# Reading a nanobody interface with a DUF5659 protein, one side chain at a time

The target was a bacterial DUF5659 domain-containing protein, or possibly one domain of it: MKKENFKEITDKDLMVFLVAKGLKIVKIKKDPERNRSLVYFNDTAELENAVLAYTNKEEINYGDYIAAEKRVKTLLSMQKMN

The starting binder was a 121-residue nanobody: QLQLVESGGGLVQPGGSLRLSCAASGFTFSEYSMAWVRQPHGKGLEYIATISGDGYSIWYSDSVKGRFTISRDNAKNTLYLQMNSLKPEDTAMYYCARLSLGDNQLQINYKGQGTQVTVSS

The predicted pose of the binder on its target:
Amino acid sequence: MKKENFKEITDKDLMVFLVAKGLKIVKIKKDPERNRSLVYFNDTAELENAVLAYTNKEEINYGDYIAAEKRVKTLLSMQKMN
Amino acid sequence: QLQLVESGGGLVQPGGSLRLSCAASGFTFSEYSMAWVRQPHGKGLEYIATISGDGYSIWYSDSVKGRFTISRDNAKNTLYLQMNSLKPEDTAMYYCARLSLGDNQLQINYKGQGTQVTVSS
């Protein structure tokens, strides 16, 4: 039986890196206390591996990163329109 | 319950080698990034190597790069550190650590009791 386990990410550079690695944003919420978006990913081994790669400054495909940056910006802009 | 038990430390001469092991239990080992950290006497903790759950993302500090090799055997729930060309400055308590995602970065979730490595002639 599956339980939903989500991990909150607030660092935009990390968000973009995770999306560039093929991870999906599963939920976005607004944090009214800090006037920022809260972005969620599934709390999986795949997520932890990607965060390790980011922390260790592993190389990433430039095109994948740019596409991810546009995707993240679009998703965050859609939340702000509400 | 959750345990990390290090072994393989000891007294060794400069230029020597040691292999540390860390037996993990009480969690799904292959799902977690792991680290070796060390603490020289009277000093703070130093991360020396990290390895992802699947074993493909590996990092070494500059102080050990080229001399130490981190590895894991997920079938045996064991983390390893092969230490070659040991120097007196490698003298420290060595800890096996499980990492977890904290505030946008990996943090030490659990740390074992450690194993002492002493490099002296």

Residues are numbered sequentially along each chain, not by an antibody scheme. Every structure and binding effect here was computed rather than measured, so each is at best a reasonable guess.

The site combined a helical face of the target with a strand and loop near its N-terminus. The nanobody's second binding loop, CDR2, and its flanking residues lay against helical residues Asn49, Leu52 and Asn56. From the third loop, CDR3, Leu101 reached the target's Lys7, Leu47 and Val51, Asn104 met Thr10 and Asp11, and Leu106 rested on Val51 and Leu52.

Each trial made one substitution in the incumbent, the best design so far, and was judged against it.

## CDR3 along the helical face

In trial 1, the predicted effect of Leu106 to His on binding was negative. The leucine had rested against the target's Val51 and Leu52, whereas the variant could not be placed reliably. A polar imidazole ring is probably a poorer partner for those hydrocarbon side chains. Leu106 stayed.

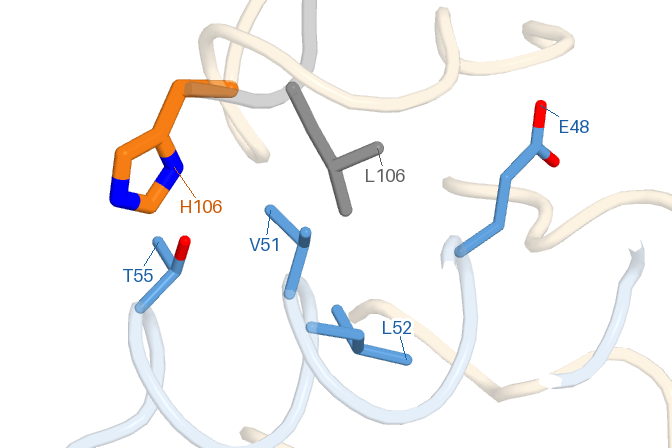
Leu106 to His, overlaid on the earlier pose, with the old side chain in gray, the new one in orange and target residues Glu48, Val51, Leu52 and Thr55 in blue. Dashes in these pictures mark polar contacts in a single prediction; only those that persist from model to model count as bonds in the text.

In trial 2, Gln105 to Arg in the binder was expected to leave affinity about intact. Both side chains only grazed the target's Val51, so the added charge apparently had little to act on. The incumbent kept Gln105.

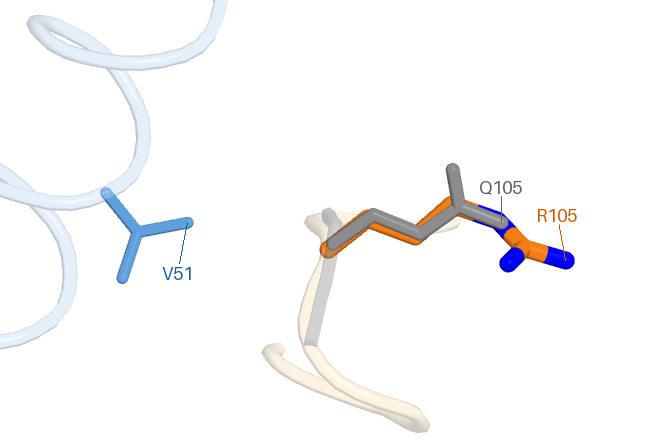
Gln105 to Arg, beside the target's Val51.

With Ser100 to Arg in trial 3, the modelled complex seemed more tightly bound. Serine had scarcely reached the target's Glu48, but arginine formed salt bridges with Asp43 and Glu48, which probably outweighed its closeness to the positive Lys7. The binder's Leu101 also gained packing and a backbone hydrogen bond with Glu48, while Ser57 replaced Thr50 as a hydrogen-bond partner of the target's Asn56. Arg100 was carried forward.

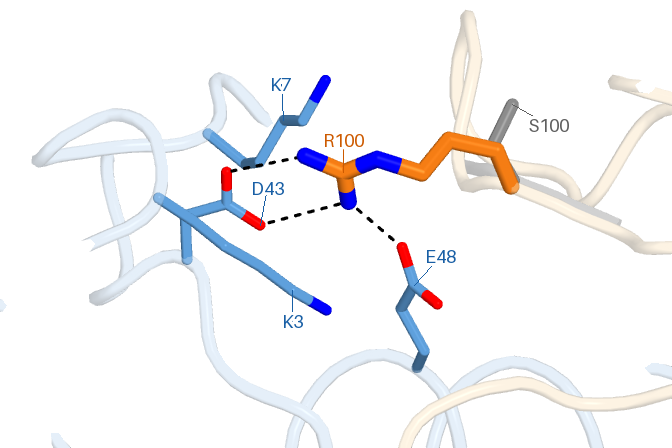
Ser100 to Arg, with target residues Lys3, Lys7, Asp43 and Glu48.

In trial 4, the computed effect of Arg100 to Asp was strongly negative, and Arg100 stayed. No trustworthy pose emerged. A carboxylate where arginine had paired with the target's Asp43 and Glu48 would plausibly turn attraction into repulsion.

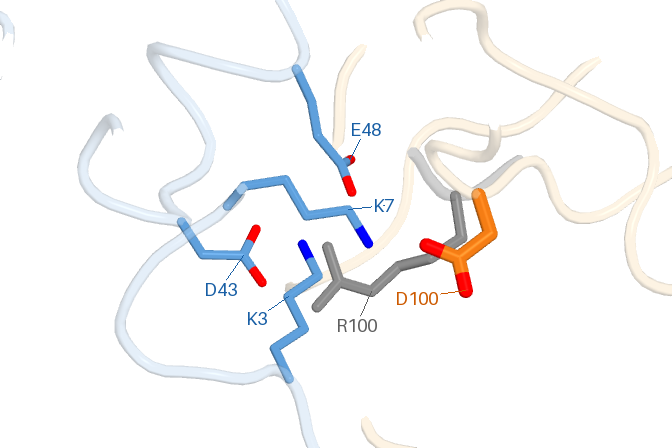
Arg100 to Asp, with target residues Lys3, Lys7, Asp43 and Glu48.

## The flanks of the site, at target Asn56 and Lys7

In trial 5, Thr50 to Lys was expected to lower affinity. In the incumbent, this threonine at the start of CDR2 only brushed the target's Leu52 and Asn56. The variant's placement was uncertain, but a long, charged side chain may be hard to accommodate there. Thr50 remained.

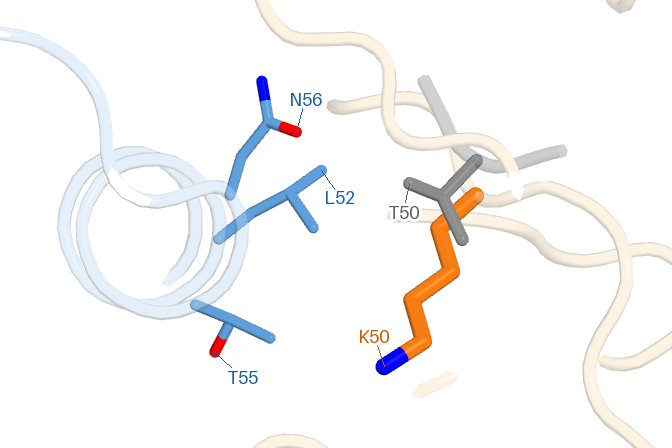
Thr50 to Lys, near the target's Leu52, Thr55 and Asn56.

With Gly102 to Glu in trial 6, the predicted complex seemed more tightly bound. This CDR3 glycine had made no consistent contact, whereas glutamate formed a salt bridge with Lys7 on the target's strand. Lys7 also lay near the binder's Arg100, so the new negative charge may have eased their repulsion. Although the binder's Leu101 lost its packing against Glu48, Glu102 joined the incumbent.

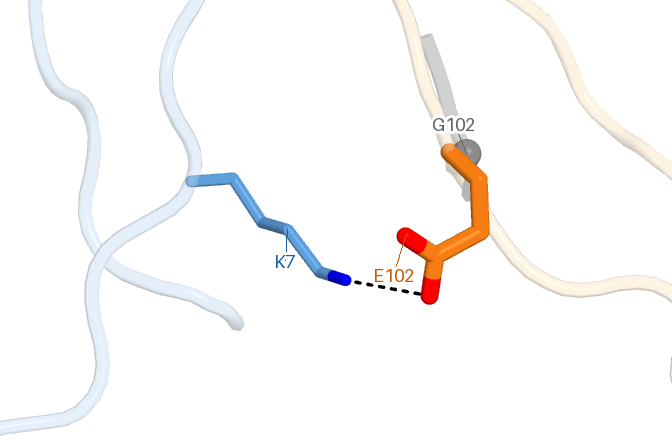
Gly102 to Glu, beside the target's Lys7.

## The target's Thr10 loop and the surroundings of Glu48

In trial 7, the predicted effect of Asn104 to Phe was strongly negative. Asparagine had hydrogen-bonded to the target's Thr10 side chain and to the backbone of Thr10 and Asp11. A phenyl ring cannot make those bonds and needs more room, which may be why the variant had no dependable pose. Asn104 was kept.

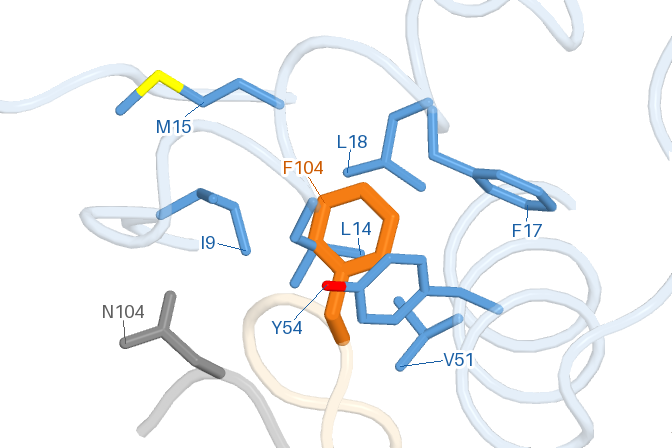
Asn104 to Phe, overlaid on the earlier pose, among target residues including Ile9, Leu14, Val51 and Tyr54.

In trial 8, Ser33 to Phe in the first binding loop, CDR1, was expected to lower affinity sharply. Serine had lightly touched the target's Glu48, Asn49 and Leu52, and the variant could not be positioned with confidence. The gap beside the helix may be too narrow for a ring. Ser33 stayed.

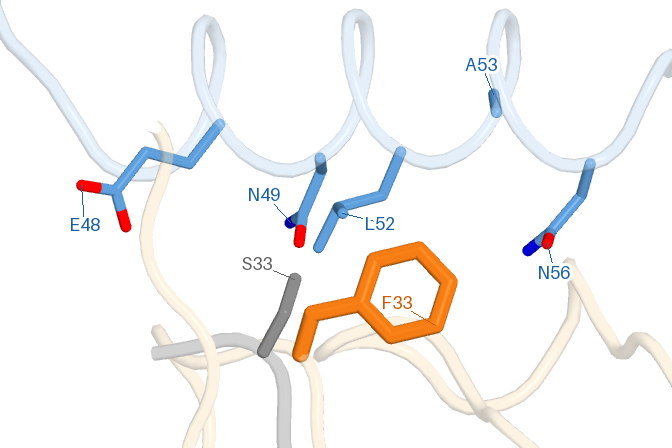
Ser33 to Phe, with target residues Glu48, Asn49, Leu52, Ala53 and Asn56.

With Leu99 to His in trial 9, the modelled complex seemed far more loosely bound, so Leu99 was retained. Leucine had only skimmed the target's Glu48, and the variant's pose was unresolved. So faint a contact does not explain the loss, though the leucine may help shape CDR3.

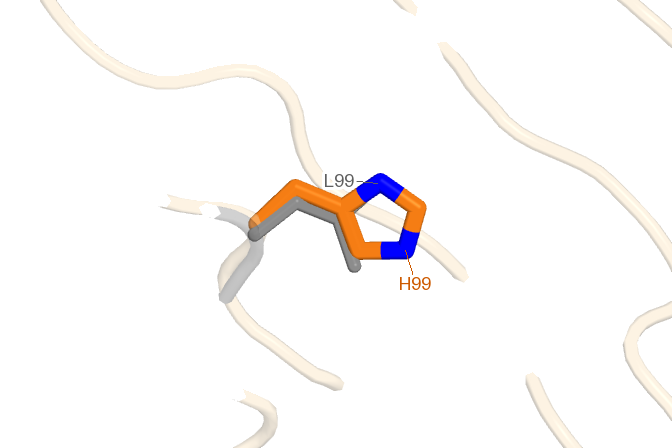
Leu99 to His, overlaid on the earlier pose, with no target residue close enough to draw.

In trial 10, the computed effect of Asn104 to Ser was strongly negative. Serine still hydrogen-bonded to the side chain and backbone of the target's Thr10, but lost the backbone bond and packing with Asp11. Polarity alone was apparently insufficient without the reach of the amide. Asn104 again stayed.

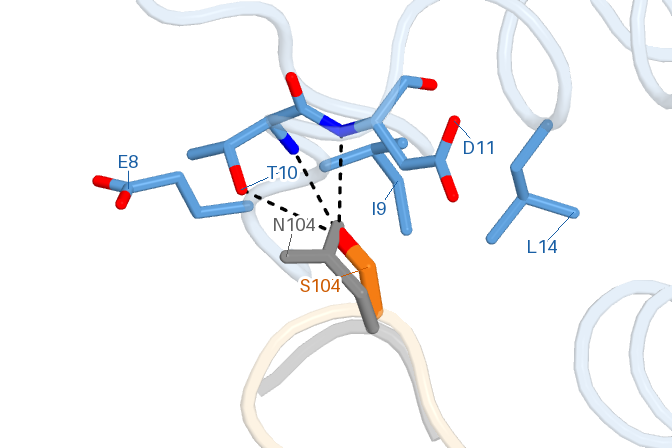
Asn104 to Ser, with target residues Glu8, Ile9, Thr10, Asp11 and Leu14.

## Target Asn49 and the patch between strand and helix

In trial 11, Gly53 to Ser in CDR2 was expected to raise affinity. Glycine had bonded to the target's Asn49 through its backbone alone. Serine kept that hydrogen bond and added one from its hydroxyl, a likely source of the gain.

Elsewhere, the binder's Leu101 regained its packing on Glu48. The binder's Asp54 lost its bond to Asn49, and its Glu31 and Leu106 stopped packing against the target's Ala45 and Val51, respectively. Ser53 was carried forward with Arg100 and Glu102.

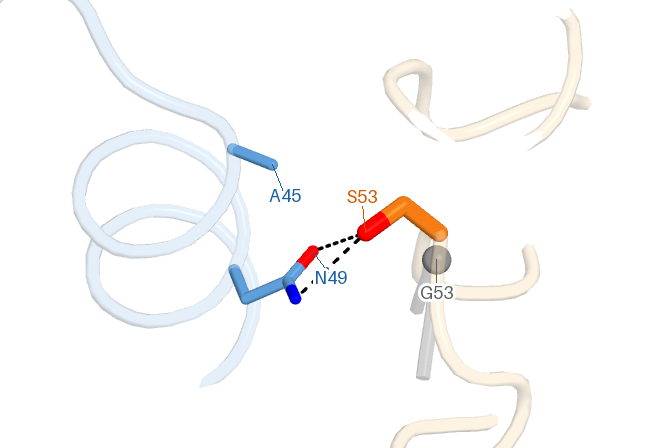
Gly53 to Ser, beside the target's Ala45 and Asn49.

With Leu101 to Asp in trial 12, the predicted complex seemed far more loosely bound. Leucine had nestled among the target's Lys7, Ile9, Leu47, Glu48 and Val51, with its backbone hydrogen-bonded to Lys7 and Glu48. The variant took a different pose, in which Asp101 formed a salt bridge with the target's Lys73 and a hydrogen bond with Ser77. Burying a charge in the original, largely nonpolar patch was probably too costly. Leu101 remained.

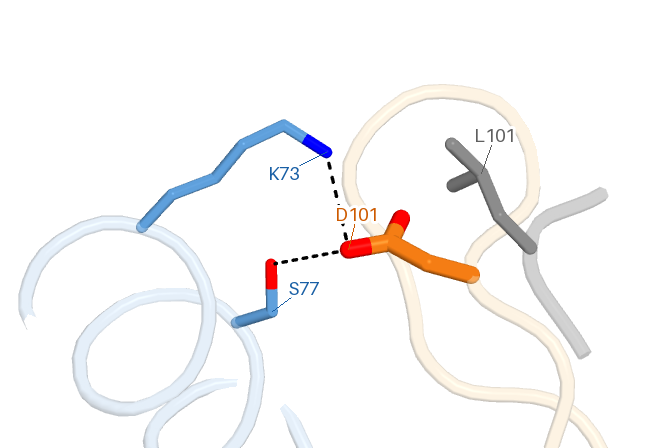
Leu101 to Asp, with the earlier binder overlaid on the variant's pose, near the target's Lys73 and Ser77.

In trial 13, the modelled effect of Ser53 to Thr was strongly negative. Threonine preserved the hydrogen bonds to the target's Asn49 and added packing against Ala45 and Asn49. However, the binder's Ser52 no longer packed against Asn49, and its Leu101 lost both packing and a backbone bond with Glu48. The extra methyl group may have nudged the binder off its seat on the helix. Ser53 stayed.

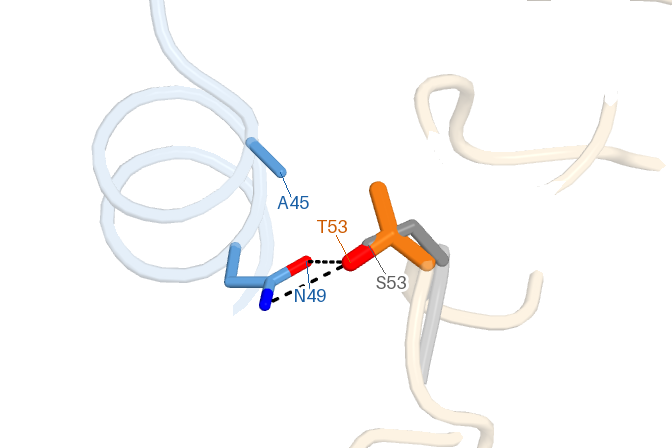
Ser53 to Thr, beside the target's Ala45 and Asn49.

## CDR1 and CDR3 around the acidic patch

In trial 14, Arg100 to Leu was expected to lower affinity greatly. Leucine made no lasting contact, so the salt bridges to the target's Asp43 and Glu48 disappeared. The binder's Leu101 also lost its backbone bond to Glu48, and new packing between its Asn104 and the target's Leu14 evidently did not compensate. Arg100 was kept.

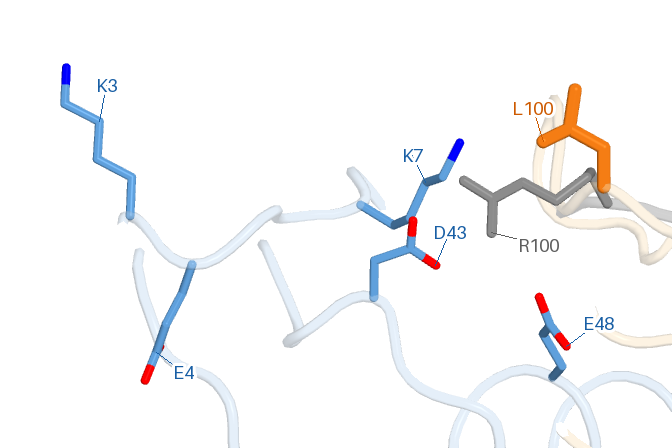
Arg100 to Leu, with target residues Lys3, Glu4, Lys7, Asp43 and Glu48.

With Ser33 to Asp in trial 15, the computed complex seemed much more loosely bound. Serine had sat lightly against the target's Asn49 and Leu52, while aspartate just reached Thr74 in a changed pose. Together with the phenylalanine result, this suggested a spot that tolerates neither bulk nor negative charge. Ser33 remained.

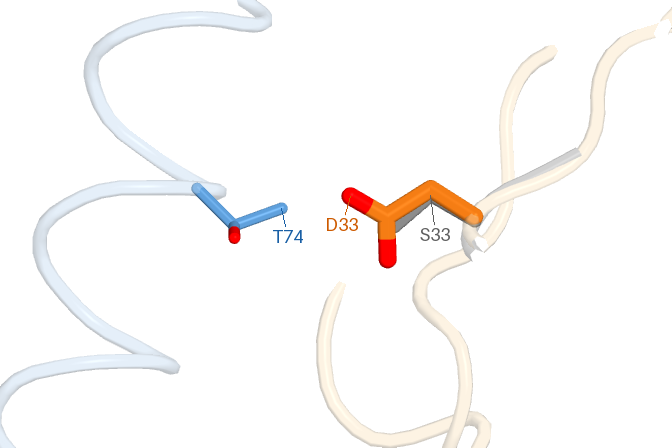
Ser33 to Asp, with the earlier binder overlaid on the variant's pose, near the target's Thr74.

In trial 16, the predicted effect of Arg100 to Lys was strongly negative. Lysine kept the salt bridges with the target's Asp43 and Glu48 and avoided the close approach to Lys7, so the contacts do not explain the result. Arginine's broad, flat guanidinium group may engage the acids with better geometry than lysine's amine. The incumbent was unchanged.

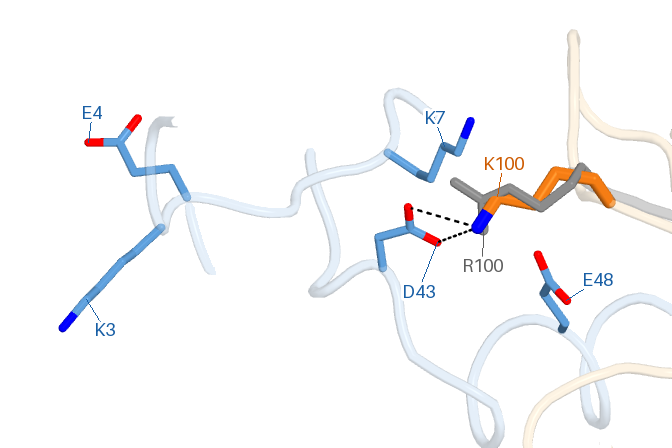
Arg100 to Lys, with target residues Lys3, Glu4, Lys7, Asp43 and Glu48.

In trial 17, Tyr32 to Asp in CDR1 was expected to lower affinity steeply. Tyrosine had made no persistent target contact, but aspartate put a negative charge near the target's Glu48. The binder's Arg100 also lost its salt bridges to Asp43 and Glu48 and no longer lay near Lys7. The new acid may have repelled the target or diverted the arginine. Tyr32 stayed.

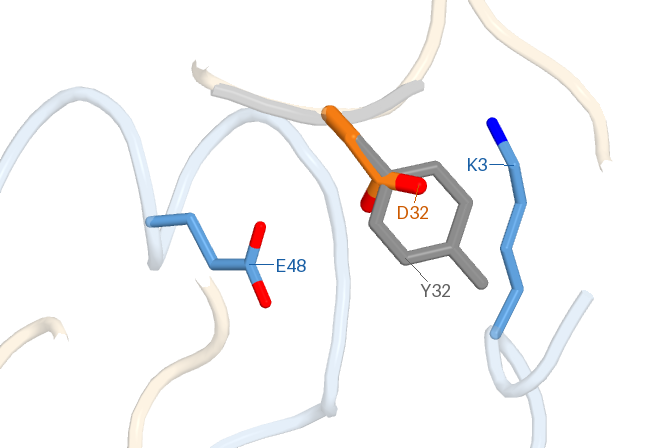
Tyr32 to Asp, near the target's Lys3 and Glu48.

With Arg100 to Tyr in trial 18, the modelled complex seemed far more loosely bound. Tyrosine packed against the target's Lys7 and hydrogen-bonded to it, apparently a poor exchange for arginine's hold on Asp43 and Glu48. Arg100 was retained.

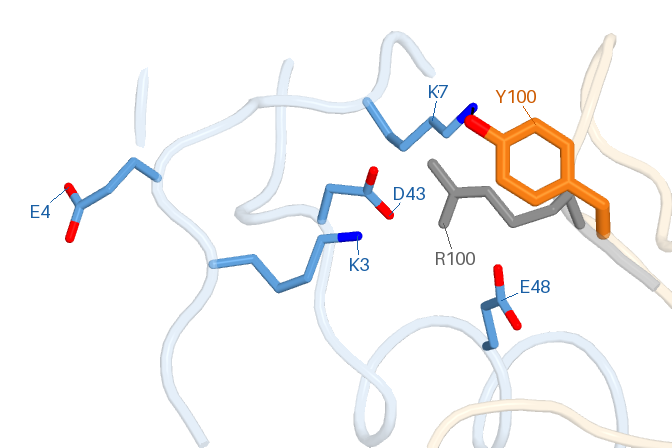
Arg100 to Tyr, with target residues Lys3, Glu4, Lys7, Asp43 and Glu48.

In trial 19, the computed effect of Leu99 to Val was negative. Both residues only grazed the target's Glu48. The binder even gained packing from Thr50 and Ser57 onto the target's Leu52, and a backbone hydrogen bond from Ile58 to Asn56. As with histidine, the contacts left the loss unexplained, and a change in CDR3's shape is one possibility. Leu99 stayed.

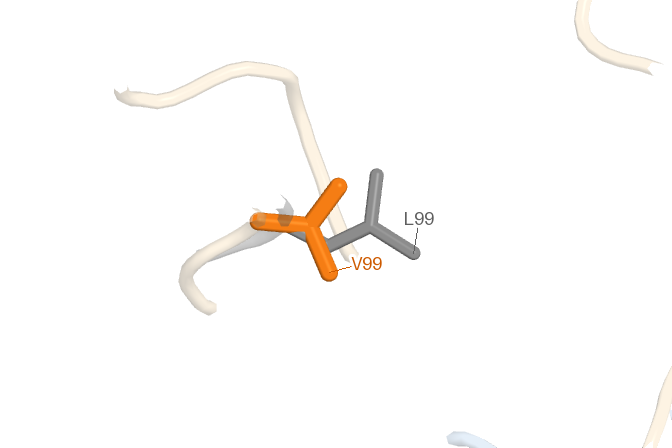
Leu99 to Val, with no target residue close enough to draw.

## The whole interface

The best design carried Gly53 to Ser, Ser100 to Arg and Gly102 to Glu. It was predicted to bind far better than the start, with a confidently modelled interface.

Its sequence was: QLQLVESGGGLVQPGGSLRLSCAASGFTFSEYSMAWVRQPHGKGLEYIATISSDGYSIWYSDSVKGRFTISRDNAKNTLYLQMNSLKPEDTAMYYCARLRLEDNQLQINYKGQGTQVTVSS

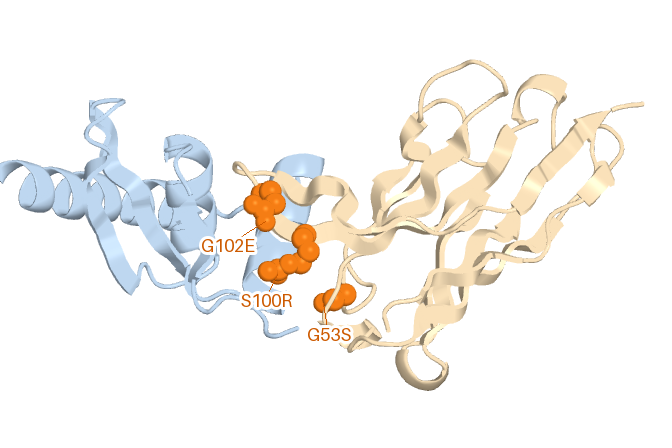
The final complex, with the target in pale blue, the binder in pale orange and the side chains that differ from the start as orange spheres.

The predictions favored a CDR3 that matched each part of the site with suitable chemistry. Hydrophobic Leu101 sat between the target's strand and helix, and Leu106 lay against the target's Glu48 and Leu52. Arg100 paired with the target's Asp43 and Glu48, and outranked serine, aspartate, leucine, tyrosine and even lysine. Acidic Glu102 met the target's Lys7, while the amide of Asn104 spanned Thr10 and Asp11.

Along the helical face, they favored small, neutral side chains at binder positions 33 and 53, with the Ser53 hydroxyl bonded to the target's Asn49. The binder's Ser52, Ser57 and Trp59 contacted Asn49, Glu58 and Asn56, respectively, but were never varied. Tyr32, Thr50 and Leu99 in the binder outranked their tested replacements despite little direct contact, whereas position 105 accepted glutamine or arginine.

On these predictions, a binder for this site should avoid aspartate at positions 32, 33, 100 and 101, added bulk at 33, 50 and 53, polar replacements for the CDR3 leucines, and a side chain at 104 that cannot hydrogen-bond to both Thr10 and Asp11 of the target.